Interviewer: This site on an arginine transporter from Loktanella mixes greasy helical surfaces with charged and polar side chains. How does a nanobody cover the former while satisfying the latter?

The target sequence is: MRIIFLGLALVTLNSCGAGVRGEMGKACMASGRSAANSALCSCVQKTANGTLTNRDQKLASTFFEDPQKAQDIRQSDSSTHEAFWTRYRKFTGQAERSCR

The starting nanobody is: DVQLVESGGGLVQAGGSLRLSCAASGFTFSNYMMYWGRQAPGKGREWVSGISPDGSFTAYASSVKGRFTISRDNAKNTLYLQMNNLKPEDTALYYCVKPKGALSVLRLYDYNSFYWGQGTQVTVSS

Structure prediction before any mutation:
Amino acid sequence: MRIIFLGLALVTLNSCGAGVRGEMGKACMASGRSAANSALCSCVQKTANGTLTNRDQKLASTFFEDPQKAQDIRQSDSSTHEAFWTRYRKFTGQAERSCR
Amino acid sequence: DVQLVESGGGLVQAGGSLRLSCAASGFTFSNYMMYWGRQAPGKGREWVSGISPDGSFTAYASSVKGRFTISRDNAKNTLYLQMNNLKPEDTALYYCVKPKGALSVLRLYDYNSFYWGQGTQVTVSS
């Protein structure tokens, strides 16, 4: 029996899609292809865990419910939003390199 | 070739309604999240709404939530936007939008990660 240990050790038994159950993984699953989404979206969630704080992931998940919010944060001059934006661009760049 | 052909725009008085359609071809429509975007005169593009492949999840910009309803018919490869209680600030060229790749939906800040149709003009008079 092979269990994927990504810091989610024993929970993988009842959560083969544990990576897709996080905020970013769920958003990924909602937007992707039906047949192969769980592997891609697990990778997206793993990448988010390594590049975004939990607070960042909650904020980013709201982009899927309000897509214009991503543009609003990009254009914000708030130092908090600028810091988030830097981490988010790192996340998306790394996901594109690592997940596929 | 991906093709997105919008229709249903026109001139309408404030408070009125319009329904936009987008005929999609050149890809498996039911596999992709789809979006509506718009561009008002002299302004940058903005996102309006999104819908998941099976239609079970919908998203709206705060400026249109409660007034606009996105839907899709996967059997007809058609995306819809019902626009109610229209306001002059809704005047724009409205686009049907498709992600270029599986991860494009993470890049809503980058309009070039998406295919955009030609657009249909909606003009709301006061």
């Amino acid at each position: 029996m092979r269990i994927i240990f990504l810091g989610l050790a024993l929970v993988t038994l009842n959560s083969c899609g544990a990576g897709v159950r996080g905020e970013m993984g769920k958003a990924c699953m909602a937007s992707g292809r039906s047949a192969a989404n769980s592997a891609l979206c697990s990778c997206v969630q793993k990448t988010a865990n390594g590049t975004l704080t939990n607070r960042d992931q909650k904020l980013a998940s709201t982009f899927f419910e309000d897509p214009q919010k991503a543009q609003d944060i990009r254009q914000s001059d708030s130092s908090t939003h600028e810091a988030f934006w830097t981490r988010y661009r790192k996340f998306t760049g790394q996901a594109e390199r690592s997940c596929r | 070739d991906v093709q997105l052909v919008e229709s249903g725009g026109g001139l309408v008085q404030a408070g009125g309604s319009l329904r936009l359609s987008c005929a999609a071809s050149g890809f498996t429509f039911s596999n992709y999240m789809m979006y509506w975007g718009r561009q008002a005169p002299g302004k940058g593009r903005e996102w309006v709404s999104g819908i998941s492949p099976d239609g079970s999840f919908t998203a709206y910009a705060s400026s249109v939530k409660g007034r606009f309803t996105i839907s899709r018919d996967n059997a007809k490869n058609t995306l819809y936007l019902q626009m109610n209680n229209l306001k002059p600030e809704d005047t724009a060229l409205y686009y049907c939008v498709k992600p270029k790749g599986a991860l494009s939906v993470l890049r809503l800040y980058d309009y070039n990660s998406f295919y955009w149709g030609q657009g249909t003009q909606v003009t709301v008079s006061s």

Designer: We can follow that through the binder's substitutions, with each chain numbered sequentially rather than by an antibody scheme. All the structures and binding effects come from computation, not measurement.

Interviewer: In CDR3, Leu103 rests against the target's Leu40, Glu96 and Cys99. What does Leu103→Arg do?

Designer: Predicted affinity decreases. Of those partners, arginine keeps only Glu96, and it lies near target Arg100. Charge repulsion and lost hydrophobic packing probably both contribute.

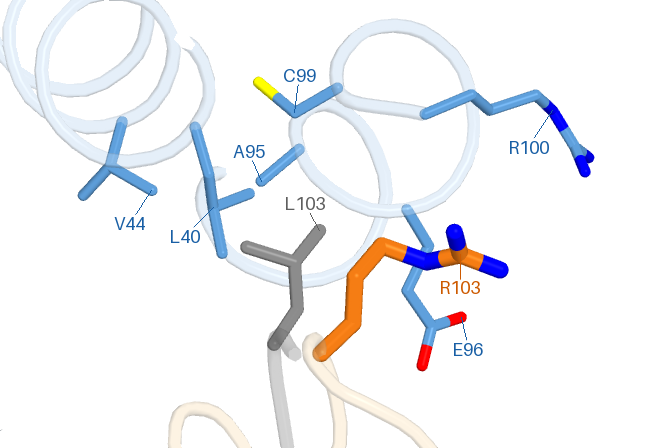
Leu103→Arg, with the old side chain gray, the new one orange, and target residues including Leu40, Glu96 and Arg100 blue. In every panel, a dashed line is a polar contact in that particular model; the text goes by what most predictions agree on, which may be fewer bonds.

Interviewer: And Phe57→Leu with Arg107→Ser? Phe57, in CDR2, contacts target Phe64 and Glu65, while Arg107, in CDR3, forms a salt bridge with target Glu96.

Designer: The pair is expected to hurt. Leu57 only grazes target Ala30, as Ser107 does target Thr92. Either the missing aromatic packing or the broken salt bridge could be responsible.

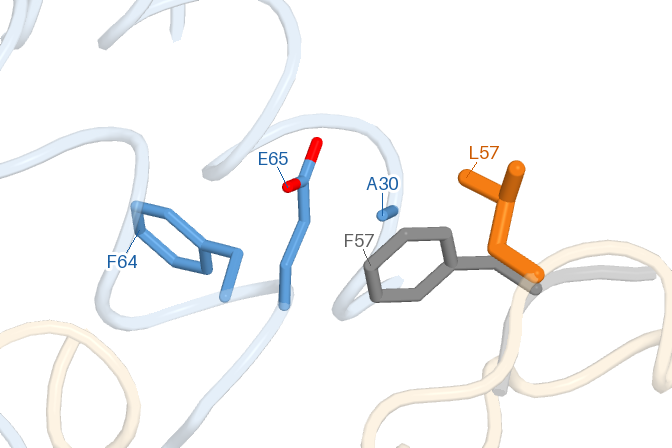
Phe57→Leu beside target Ala30, Phe64 and Glu65.

Interviewer: What about Asn31→Ser with Ala59→Val? Asn31, in CDR1, has no stable partner, and Ala59, in CDR2, touches target Glu65.

Designer: The predicted effect is negative. Ser31 skims target Gly32 and Arg33. Val59 reaches target Phe64, Glu65 and Pro67, but binder Phe57 loses its packing and binder Tyr60 its backbone hydrogen bond to Glu65. The added bulk may displace these neighbors.

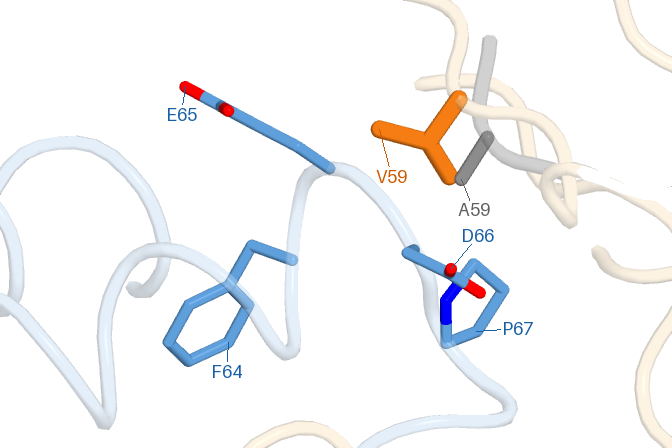
Ala59→Val beside target Phe64, Glu65 and Pro67.

Interviewer: In CDR3, Leu108 meets target Pro67, and Tyr111 hydrogen-bonds to target Gln71. How do Leu108→Val and Tyr111→Gly fare?

Designer: They are computed to be unfavorable. Valine still meets Pro67, but glycine makes no lasting contact, and binder Tyr60 loses its backbone bond. Removing the tyrosine may also loosen the loop.

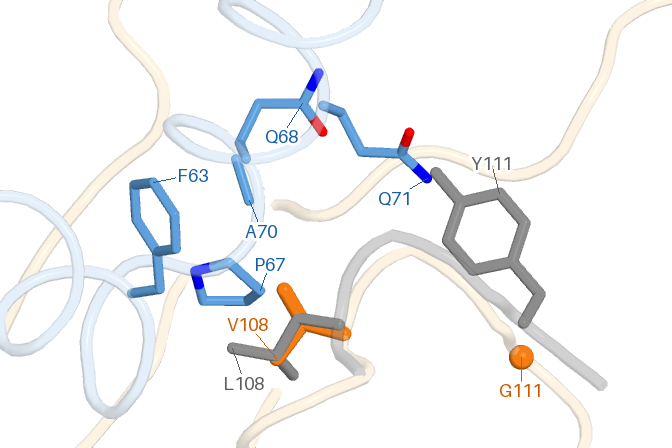
Leu108→Val and Tyr111→Gly near target Pro67 and Gln71.

Interviewer: Tyr109, also in CDR3, lies against target Arg74, Trp85 and Tyr88 and hydrogen-bonds to Thr92. What happens with Tyr109→Asp?

Designer: Predicted affinity increases, and this variant replaces the starting design as the running best. Asp109 keeps Trp85 and gains a backbone hydrogen bond to target Gln71. A smaller, acidic residue might let the loop settle near Arg74, but no salt bridge appears, and the contacts don't fully explain the gain.

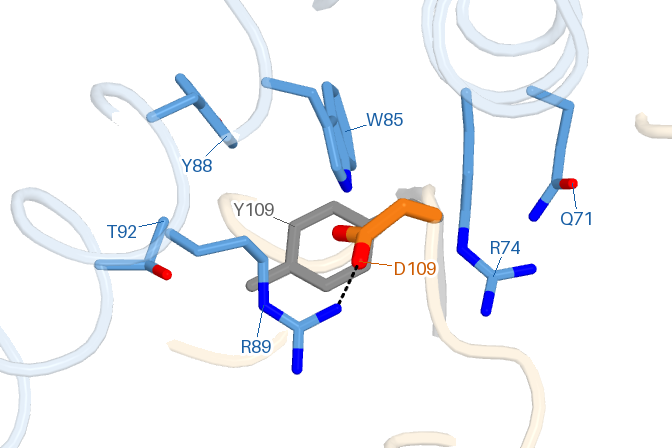
Tyr109→Asp among target Gln71, Arg74, Trp85 and Tyr88.

Interviewer: Now Leu103 touches target Leu40 and Glu96, while Leu108 touches target Phe63 and Pro67 and has a backbone bond to Gln71. What of Leu103→Ile with Leu108→Ala?

Designer: The predicted effect is strongly negative. Ile103 retains only Glu96, and Ala108 only Pro67. Binder Tyr60 and Asp109 lose their backbone bonds too, suggesting that one or both leucines help seat the wider interface.

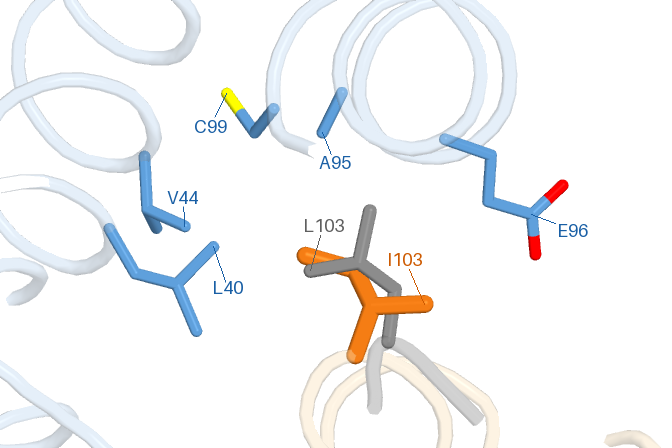
Leu103→Ile near target Leu40 and Glu96.

Interviewer: How about Phe57→Ser with Asp110→Gln? Phe57 currently covers target Ala30, Phe64 and Glu65, and Asp110, in CDR3, just brushes target Gln71.

Designer: That is expected to hurt. Gln110 remains marginal, while Ser57 has no consistent partner, so losing the ring's packing is the likelier cause.

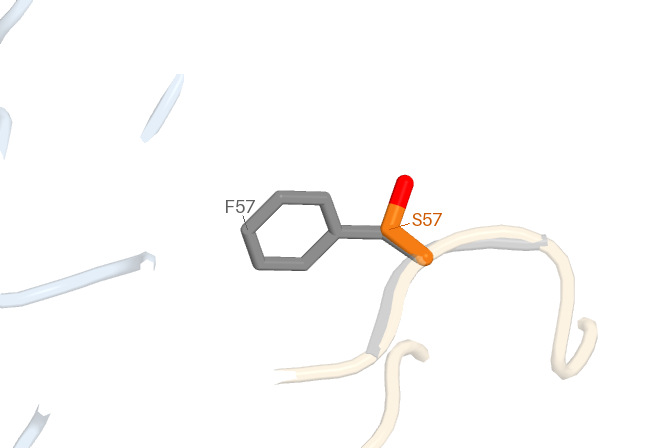
Phe57→Ser, with the old binder laid onto the new pose and no target residue close enough to draw.

Interviewer: Ala102, in CDR3, hardly reaches target Arg33 and Leu40. What does Ala102→Leu bring?

Designer: Predicted affinity is essentially unchanged, so the running best stays. Leucine only skims Leu40, probably burying too little surface to matter.

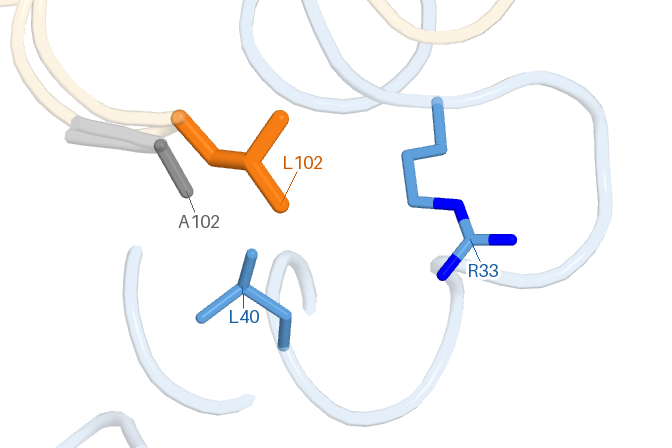
Ala102→Leu beside target Arg33 and Leu40.

Interviewer: Consider Arg107→Leu with Asp109→Ala. Arg107 touches target Thr92 and pairs with Glu96, while Asp109 engages target Gln71 and Trp85.

Designer: Predicted affinity decreases sharply. No reliable bound arrangement emerges, so the new contacts can't be described. Removing the salt bridge is a plausible cause, but the two substitutions can't be separated.

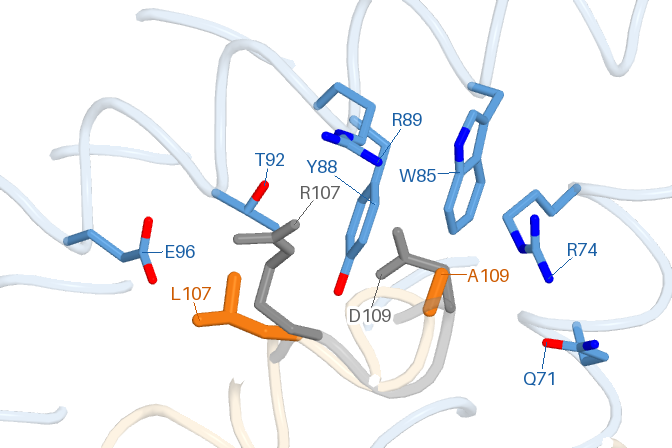
Arg107→Leu and Asp109→Ala with target Gln71, Trp85, Thr92 and Glu96.

Interviewer: Suppose Ala102→Leu comes with Leu106→Phe. Ala102 is still peripheral, while Leu106, in CDR3, sits against target Val44, Phe64 and Phe91, with a backbone bond to Tyr88.

Designer: The combination is computed to be favorable, and both join the running best. Phe106 keeps those contacts and adds target Met24 and Cys28, while Leu102 now rests on target Leu40. Since Leu102 alone makes little difference, the ring probably drives the gain by filling a hydrophobic pocket, though the two may cooperate.

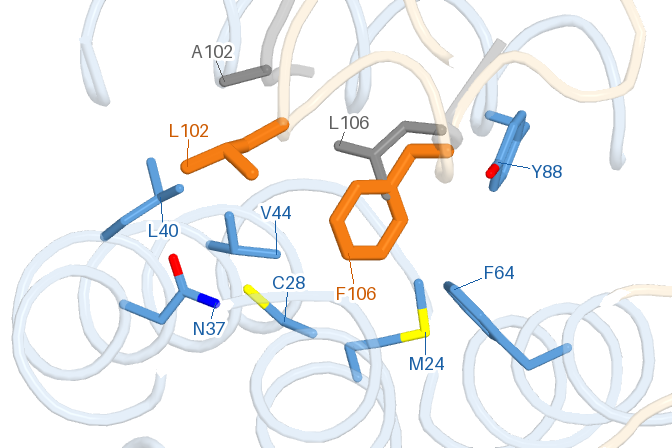
Leu106→Phe and Ala102→Leu among target Met24, Cys28, Leu40, Val44 and Phe64.

Interviewer: In CDR2, Ser52 grazes target Ala30, and Phe57 contacts target Phe64 and Glu65. What follows from Ser52→Phe with Phe57→Arg?

Designer: The predicted effect is positive, and both are carried forward. Phe52 spreads over target Ala30, Ser31 and Phe64, whereas Arg57 only brushes Ala30 and Phe64. The new ring may more than replace the old one, which would fit the earlier setbacks when Phe57 goes without such compensation. Neither substitution is isolated, however.

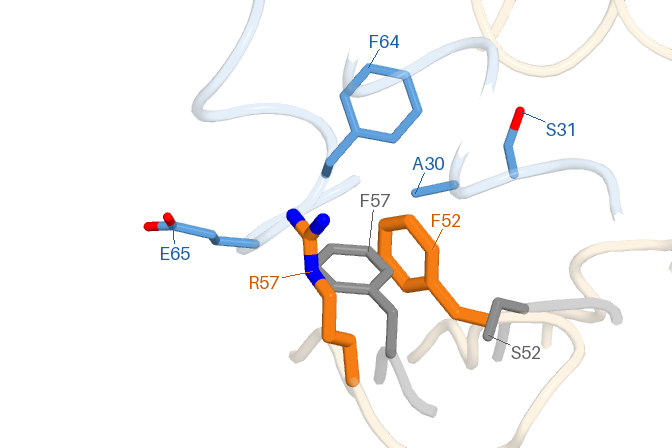
Ser52→Phe and Phe57→Arg beside target Ala30, Ser31, Phe64 and Glu65.

Interviewer: What about Phe106→Leu with Leu108→Phe? Phe106 occupies its pocket, and Leu108 touches target Pro67 and bonds through its backbone to Gln71.

Designer: This exchange is expected to hurt. Phe108 contacts target Pro67, Ala70, Gln71 and Trp85, but Leu106 keeps only target Phe91. Both positions lose their backbone bonds, as does binder Tyr60. The new packing apparently can't repay those losses.

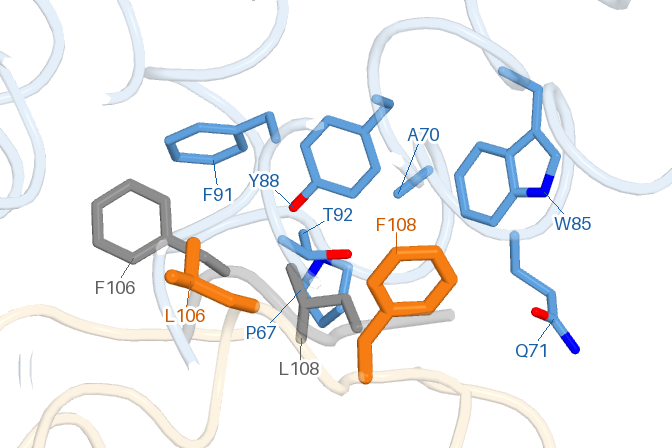
Phe106→Leu and Leu108→Phe near target Pro67, Gln71, Trp85 and Phe91.

Interviewer: And Leu108→Met alone, starting from those same contacts with target Pro67 and Gln71?

Designer: Predicted affinity decreases. Methionine preserves both, so the contacts don't explain it. Its more flexible chain might cost more to hold still.

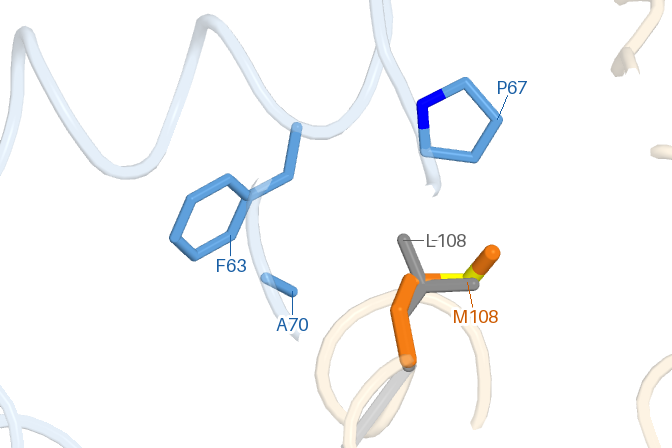
Leu108→Met beside target Phe63, Pro67 and Ala70.

Interviewer: In CDR2, Gly50 scarcely meets target Pro67, while Phe52 covers target Ala30, Ser31 and Phe64. How do Gly50→Arg and Phe52→Leu compare?

Designer: Together they are computed to be unfavorable. Arg50 lies against Phe64 and hydrogen-bonds to its backbone, but Leu52 keeps only Ala30, and binder Tyr60 loses its backbone bond. Crowding by arginine, loss of the ring, or both may be responsible.

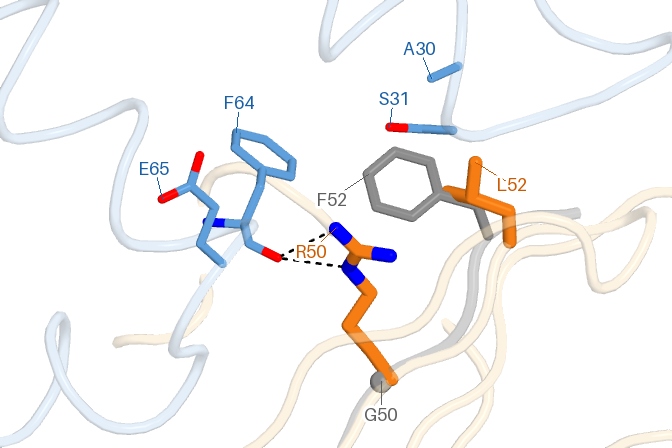
Gly50→Arg and Phe52→Leu near target Ala30, Ser31 and Phe64.

Interviewer: Take Phe52→Trp with Phe106→Tyr. Phe52 covers that same patch, and Phe106 contacts target Met24, Cys28, Val44, Phe64 and Phe91.

Designer: Here the predicted effect is large and negative. Trp52 retains its partners, while Tyr106 loses Cys28 and hydrogen-bonds to the backbone of Met24. Such modest contact changes don't account for so large a drop. Burying a hydroxyl may cost more than its bond returns, or tryptophan may fit awkwardly.

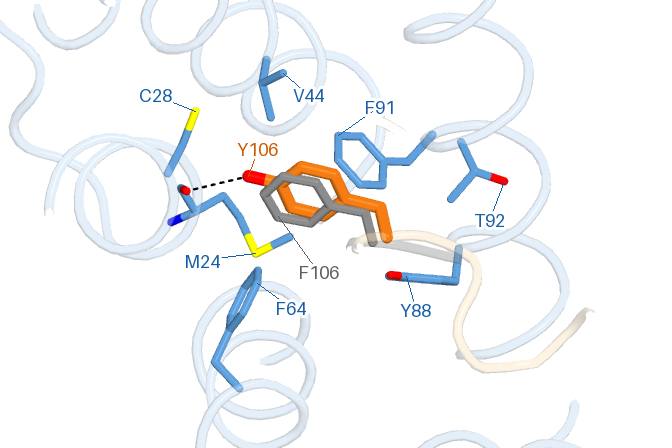
Phe106→Tyr among target Met24, Cys28, Val44, Phe64 and Phe91.

Interviewer: Ser30, in CDR1, brushes target Arg33, and Ala59 touches target Glu65. What do Ser30→Asp and Ala59→Asn do?

Designer: They are expected to hurt. Asp30 forms a salt bridge with Arg33, and Asn59 meets target Phe64, Glu65 and Pro67, bonding to Phe64's backbone. These added contacts leave the result unexplained, although stripping water from polar groups could outweigh them.

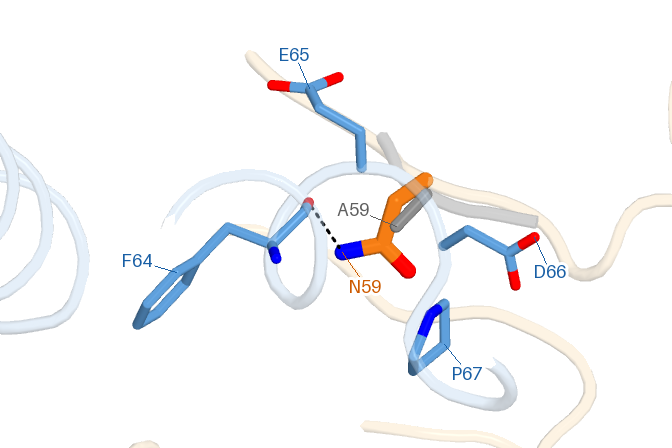
Ala59→Asn beside target Phe64, Glu65 and Pro67.

Interviewer: Which design comes out best overall?

Designer: The one carrying Ser52→Phe, Phe57→Arg, Ala102→Leu, Leu106→Phe and Tyr109→Asp. Its predicted affinity increases greatly over the start, and its interface is modelled with confidence.

Its sequence is: DVQLVESGGGLVQAGGSLRLSCAASGFTFSNYMMYWGRQAPGKGREWVSGIFPDGSRTAYASSVKGRFTISRDNAKNTLYLQMNNLKPEDTALYYCVKPKGLLSVFRLDDYNSFYWGQGTQVTVSS

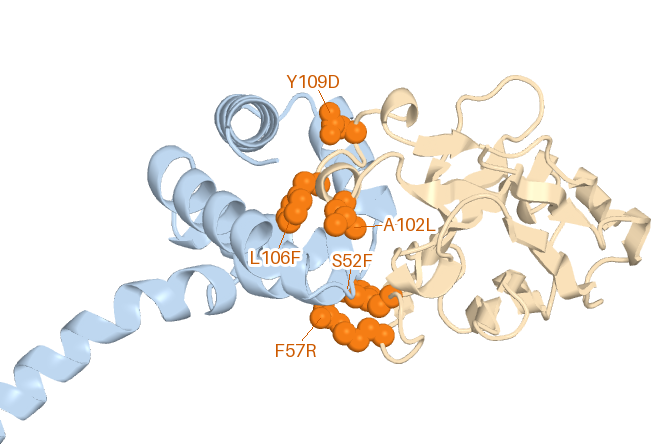
The whole final complex, with the target pale blue, the binder pale orange, and side chains that differ from the start as orange spheres.

Interviewer: So what does this target want from a binder?

Designer: The predictions favor well-fitted hydrophobic side chains. Binder Phe106 fills the pocket lined by target Met24, Cys28, Val44, Phe64 and Phe91, and binder Phe52 covers target Ala30, Ser31 and Phe64. Leucines at binder positions 102 and 103 meet target Leu40, and another at 108 meets target Pro67, as does the binder's framework Trp47.

Around that core, they favor keeping binder Arg107 paired with target Glu96, binder Tyr111 against target Gln71, and aspartate rather than tyrosine at binder position 109. Backbone hydrogen bonds seem worth protecting: binder Tyr60 to target Glu65, binder Phe106 to target Tyr88, and binder Leu108 and Asp109 to target Gln71.

On the binder, they disfavor arginine at 103 and methionine at 108. With less certainty, because the substitutions come in pairs, they also discourage enlarging 50 or 59, exchanging either Phe52 or Phe106, and replacing Arg107. Extra polar contacts alone are not expected to help when the surrounding fit suffers.